# Substitutions in a minibinder against YhcF

The target is the DNA-binding transcriptional regulator YhcF (GntR family) from Actinomycetota.

Target sequence: MIITVDPAATRPPYEQVRGQVEQLIRRGELAQGTRLPTVRQLAGDLGLAVNTVARAYKELEADRLIETRGRNGTFVLASRSEVDDEETRAAATVFARAARRAGLSLAEASRVLDEAW

Starting binder sequence: SPLDFEIDPDNGLLYRLMRRLLRRVRREIRRTGKRSFIRQAERLYLLYKWYKAGQFSEAQAERIIRELIREFRRVKRAYRRGLGR

Structure prediction before any mutation:
């Protein structure tokens, strides 16, 4: 797993870690069941505080991209592509119905979504 | 902002290095207006911000500040030679 932190970027270090791990998972470069480095190992490798990497891992776990299996370590979950697609489509349907009830055009609804993003 | 922030007056080595570099970079910005020095102030601001927020290890923050100091010295010397002072 190759992660880099750019200290000159405006994005916080924890977000750089979180985003890169997510990308590796979504691209399939970290397969389901892959064991991740421990928080301490990755923090040492990147020169980050332990809590910085811990926060990145907590956010990935909240998004169900990884899970901790007690003493066994932290692992990549199954690809969410099909499950996430169903949840995303359901959420879009709810949003579209609410937007149409409010009288929004598609362009106006798109702007509302951009602002929530 | 990167151009008008102040660094904690703490006596720790990293904070002293950051304050010293900030003074020197700001002096060169006033003298020259060159973007290279402005970019160095921006990088120092980000280092300070994330270090103060506890996101870098002490060792990594020290490596970054010493790299910024070396880069500042190199850019300053190159600029001075180009002006024929």

Every structure and every effect on binding described here is a computed prediction, not a measurement.

1. What does Q55Y do in the loop between the binder's second and third helices? It is predicted to impair binding relative to the start. Binder Gln55 rests against target Pro13 and Thr52 and hydrogen-bonds to the backbone of Tyr14, while its own backbone bonds to Ala49 and Thr52. With tyrosine, the binder cannot be placed reliably. The ring may be too bulky for this site, though no contacts are available to show it.

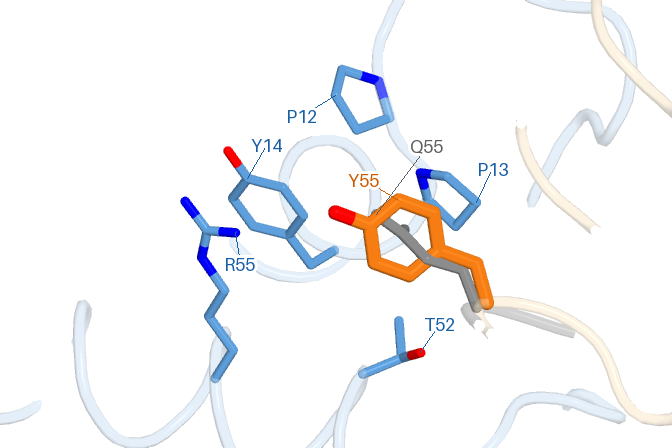
Q55Y near target Pro12, Pro13, Tyr14, Thr52 and Arg55, with the old side chain in gray, the new one in orange and target residues in blue. The close-ups each come from a single predicted structure, whose polar contacts are dashed; the text counts only contacts that most of the models share.

2. How does a short, acidic side chain fare at the same position, in Q55D? This mutant scores below the starting design, and its position on the target is uncertain. Aspartate lacks the amide with which binder Gln55 reaches the backbone of target Tyr14, a loss that may matter in the starting interface.

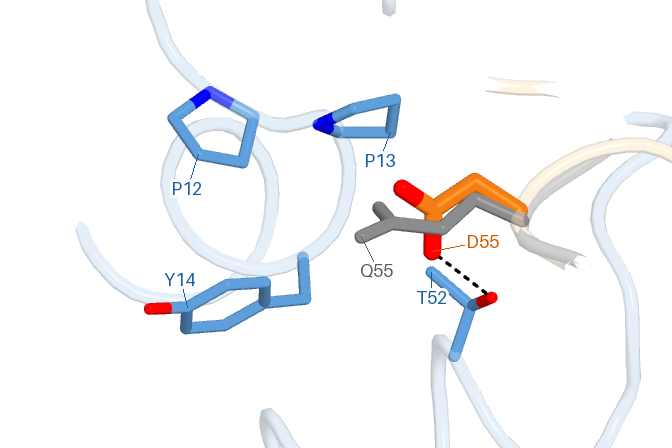
Q55D beside target Pro12, Pro13, Tyr14 and Thr52.

3. What happens with R43Y, in the binder's second helix? Predicted affinity is lower, so the start remains the running best. Binder Arg43 touches only target Ala8 at this stage, and the mutant yields no dependable complex. That modest contact does not by itself explain the loss.

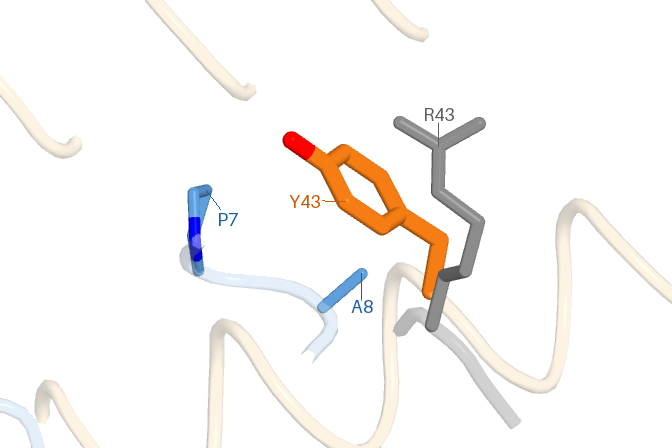
R43Y beside target Pro7 and Ala8.

4. What comes of lengthening a polar loop residue with S57Q? It is predicted to boost binding greatly, and the mutant becomes the running best. Binder Ser57 touches target Gly47 and hydrogen-bonds to its backbone through both main chain and side chain. Gln57 keeps the contact and the main-chain bond, but its side chain now bonds to the backbone of target Leu48 and also lies against that residue. The longer reach probably lets it engage more of this target loop.

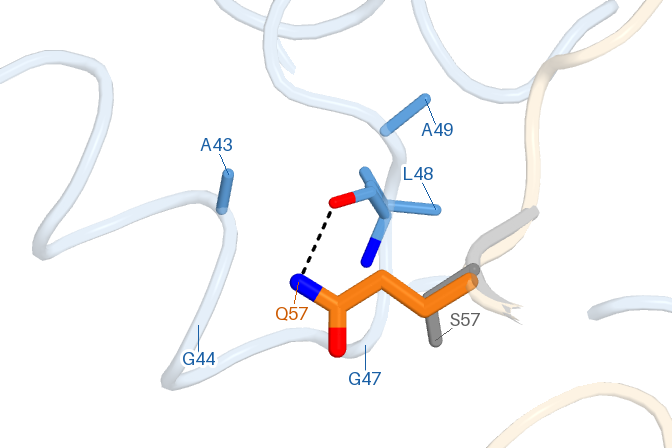
S57Q with target Ala43, Gly44, Gly47, Leu48 and Ala49.

5. How does the double mutant W50Y/Q57M compare? It scores far below the running best. Binder Trp50 had covered target Arg11, Pro12 and Pro13, and binder Gln57 had bonded to the backbone of target Leu48. Tyrosine offers a smaller ring, and methionine has no amide to make that bond. No trustworthy pose emerges, and this mutant alone cannot divide the blame between the substitutions.

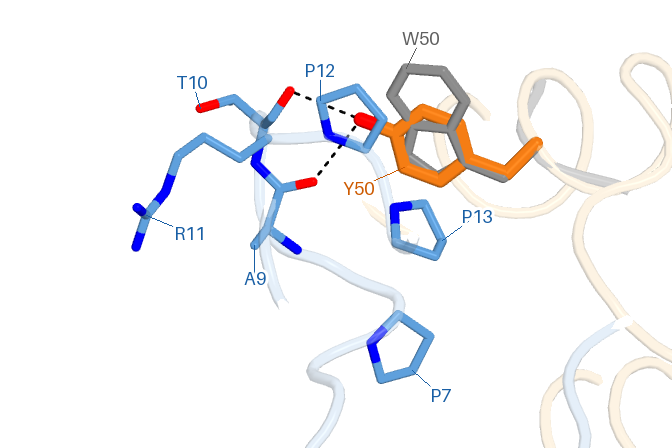
W50Y with target Pro7, Ala9, Thr10, Arg11, Pro12 and Pro13.

6. What about L46Y/Q60A, which alters the binder's second and third helices? The pair is favored by the calculation and is carried forward. Where binder Leu46 touched only target Ala8, Tyr46 extends along Ala8, Ala9 and Thr10. Binder Ala60 meets target Gly47, as Gln60 did. Elsewhere, binder Arg43 gains a salt bridge to target Asp6, and binder Leu47 gains contact with target Pro7. The tyrosine's wider coverage is a plausible cause, but neither substitution is tested alone.

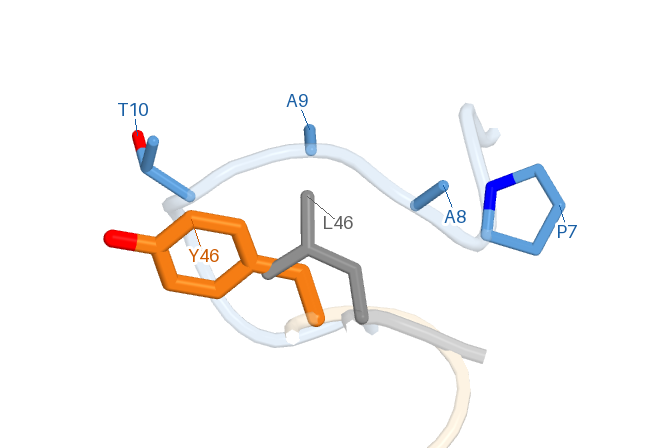
L46Y alongside target Pro7, Ala8, Ala9 and Thr10.

7. What is the effect of removing a positive charge with R43Q? It is predicted to diminish binding. Binder Gln43 still touches target Ala8, but a neutral amide cannot keep the salt bridge to target Asp6. The contact between binder Leu47 and target Pro7 also disappears. The charge pair may help hold the second helix against this stretch of the target.

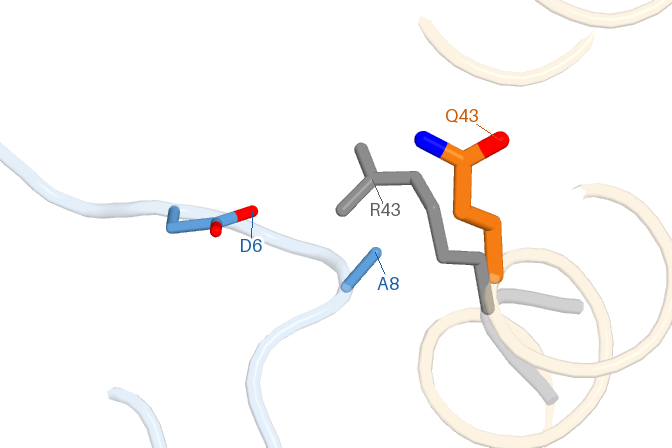
R43Q facing target Asp6 and Ala8.

8. How does W50Y behave on its own? Predicted affinity is much lower than for the running best. Binder Trp50 lies over target Arg11, Pro12 and Pro13 and, in this design, hydrogen-bonds to the backbone of Ala9. Tyr50 retains these contacts and adds bonds to the backbone of target Thr10 and Arg11. However, binder Arg43 loses its salt bridge to target Asp6, and binder Leu47 leaves target Pro7. The smaller ring may seat the helix differently, so extra hydrogen bonds at one position need not help the whole interface.

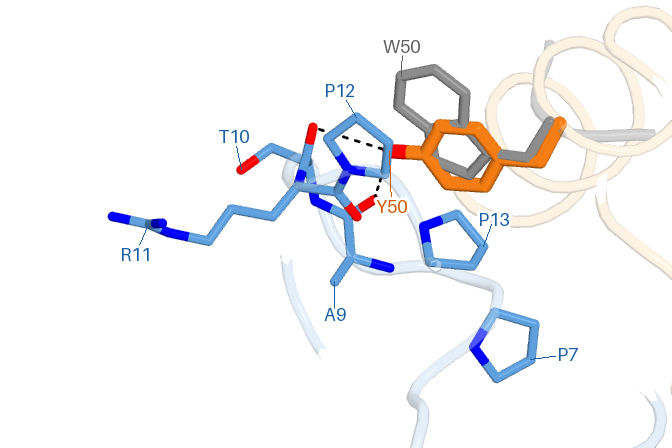
W50Y against target Pro7, Ala9, Thr10, Arg11, Pro12 and Pro13.

9. What does L47F, another substitution in the second helix, do? It scores far above the running best and takes its place. Binder Leu47 touched target Pro7 and Ala8, whereas Phe47 touches only Ala8, so the contacts do not explain the gain. A flat, rigid ring might fit more snugly against the alanine or steady neighboring binder side chains, but that is conjecture.

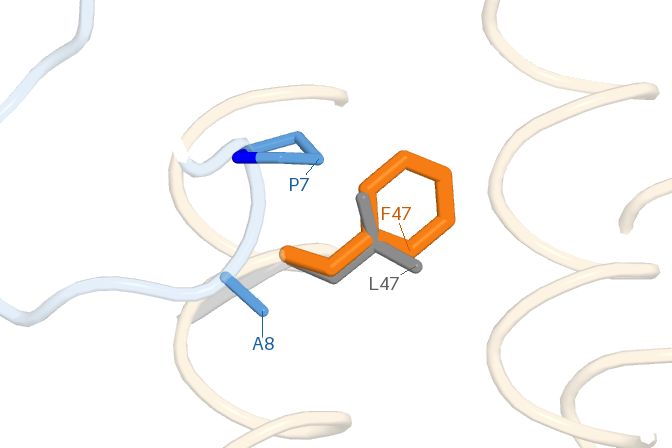
L47F next to target Pro7 and Ala8.

10. How is the combination F47Y/Q57I judged? The calculation strongly disfavors it and cannot settle on a placement for the binder. Tyrosine adds a hydroxyl to the ring that met target Ala8. Isoleucine, branched and nonpolar, cannot reproduce the side-chain bond from binder Gln57 to the backbone of target Leu48. Either change, or both, could be responsible.

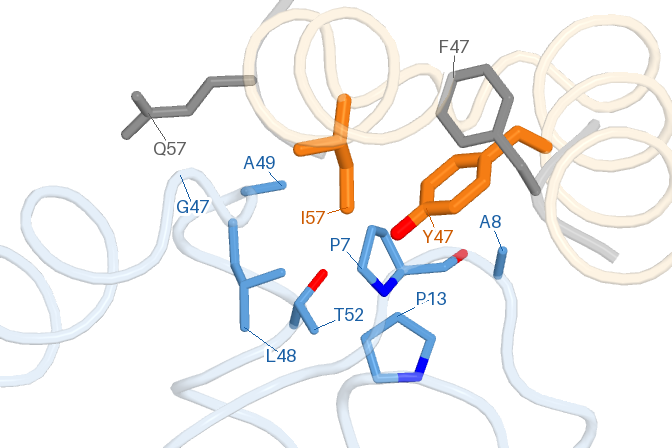
F47Y/Q57I laid onto the earlier design's pose, with target Pro7, Ala8, Pro13, Gly47, Leu48, Ala49 and Thr52.

11. What follows when Q55R puts a positive charge in the binder's loop? It is predicted to impair binding severely. The main-chain bonds to target Ala49 and Thr52 survive, as does contact with Pro13, but the bond to Tyr14 and the packing against Thr52 are gone. The new arginine also sits close to the target's own Arg55, so repulsion between like charges probably adds to the cost.

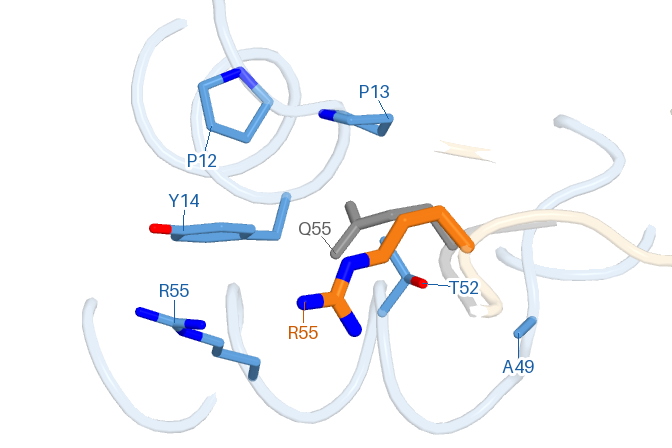
Q55R among target Pro12, Pro13, Tyr14, Ala49, Thr52 and Arg55.

12. Where does N11P/Q55D rank? It scores about level with the running best and is not carried forward. Binder position 11, in a loop, makes no lasting contact with the target as asparagine or proline. Binder Asp55 stays against target Pro13 and Thr52 and keeps the main-chain bond to Ala49. It loses the bond to target Tyr14, and bonds to Thr52 through its side chain instead of its backbone.

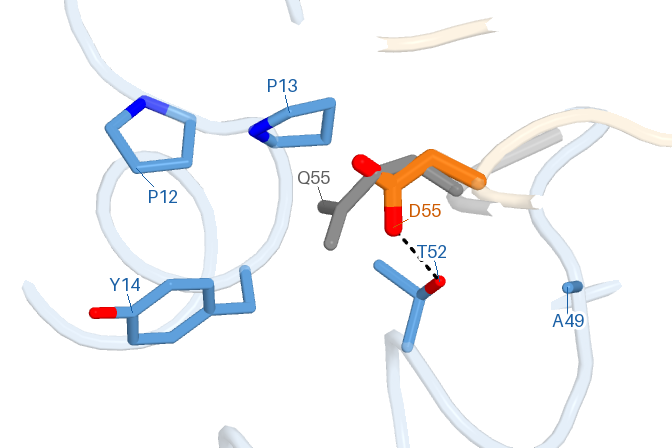
Q55D with target Pro12, Pro13, Tyr14, Ala49 and Thr52.

13. And what does Q55D do without the proline? Predicted affinity is again essentially unchanged, and the running best keeps Gln55. Aspartate makes the same contacts as in the double mutant, which suggests that N11P had little effect. The same substitution was disfavored in the starting design. Perhaps the substitutions adopted since then hold the binder well enough to make the bond to target Tyr14 dispensable.

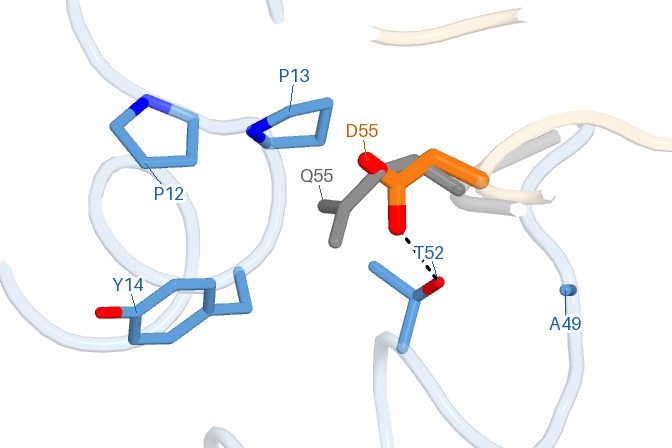
Q55D near target Pro12, Pro13, Tyr14, Ala49 and Thr52.

14. What if Q55F/F56N reverses the order of amide and aromatic side chains in the loop? This mutant scores far below the running best. Binder Phe56 had nestled against target Pro7, Pro13 and Leu48, beside the hydrogen bonds of binder Gln55. Neither new residue maintains contact with the target, and binder Tyr46 loses target Ala8. The loop seems to need its polar and nonpolar groups in their original places, though the separate cost of each substitution is unknown.

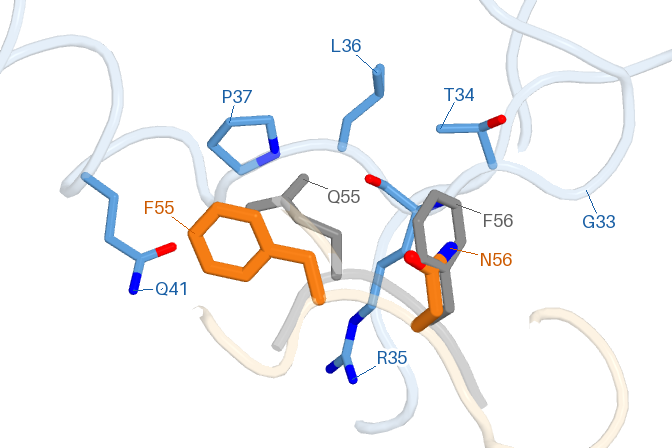
Q55F/F56N, with the old binder laid onto the new pose, near target Gly33, Thr34, Arg35, Leu36, Pro37 and Gln41.

15. How does a small, branched hydrophobic residue perform in W50V? It is predicted to diminish binding sharply. Binder Val50 reaches only target Pro13, giving up Arg11, Pro12 and the bond to the Ala9 backbone. The losses spread: binder Tyr46 parts from target Ala8, and binder Gln55 from target Pro13 and Tyr14. Together with W50Y, this suggests that the large indole ring helps position the surrounding interface.

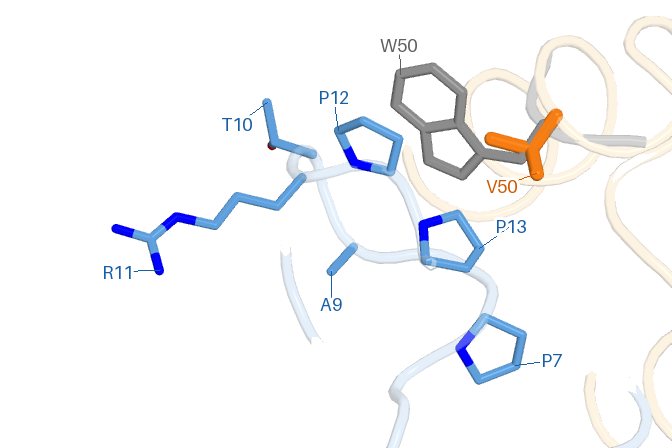
W50V opposite target Pro7, Ala9, Thr10, Arg11, Pro12 and Pro13.

16. What does R43Y do in the present running best? It is heavily disfavored by the calculation. Binder Tyr43 keeps contact with target Ala8 but cannot form the salt bridge to Asp6, and binder Phe47 loses its hold on target Ala8. As with R43Q, removing the charge coincides with a lost contact one helical turn away, consistent with arginine helping to seat the helix.

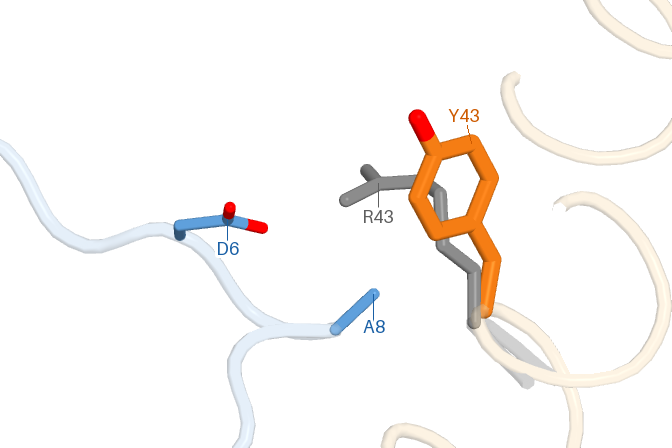
R43Y near target Asp6 and Ala8.

The best design overall is mutant 9, which carries L46Y/L47F/S57Q/Q60A. It scores far above the start, and its interface is predicted with confidence.

Final binder sequence: SPLDFEIDPDNGLLYRLMRRLLRRVRREIRRTGKRSFIRQAERLYYFYKWYKAGQFQEAAAERIIRELIREFRRVKRAYRRGLGR

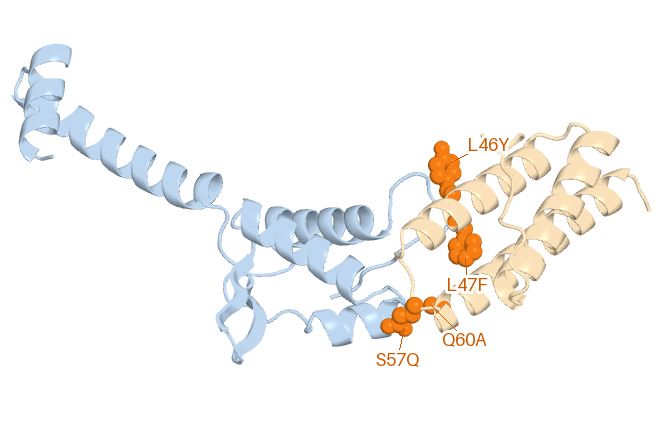
The whole final complex, with the target in pale blue, the binder in pale orange and the side chains that differ from the start as orange spheres.

The predictions favor a binder that engages two stretches of the target, Asp6 to Tyr14 and Gly47 to Thr52. Along the first, they favor aromatic side chains on the binder's second helix. Trp50 covers target Arg11 to Pro13 and bonds to the Ala9 backbone, Phe47 meets target Ala8, and Tyr46 spans target Ala8 to Thr10. Binder Arg43 supplies a positive partner for target Asp6. In the binder's third helix, Ala60 touches target Gly47 and Ile64 touches target Pro7, although Ala60 and Tyr46 are supported only as a pair and Ile64 is never varied.

In the binder's loop, the predictions favor a hydrophobic residue flanked by hydrogen-bonding ones. Phe56 bridges both target stretches, and Gln57 reaches the backbone of target Leu48. Binder position 55 suits glutamine, with aspartate tolerated in the final design but not in the starting one.

The calculations argue against shrinking binder Trp50, replacing Arg43 with glutamine or tyrosine, and putting an aromatic ring or a positive charge at binder position 55, near the target's Arg55. Nonpolar residues at binder position 57, tyrosine at 47 and asparagine at 56 also call for caution, though each appears only in a disfavored double mutant.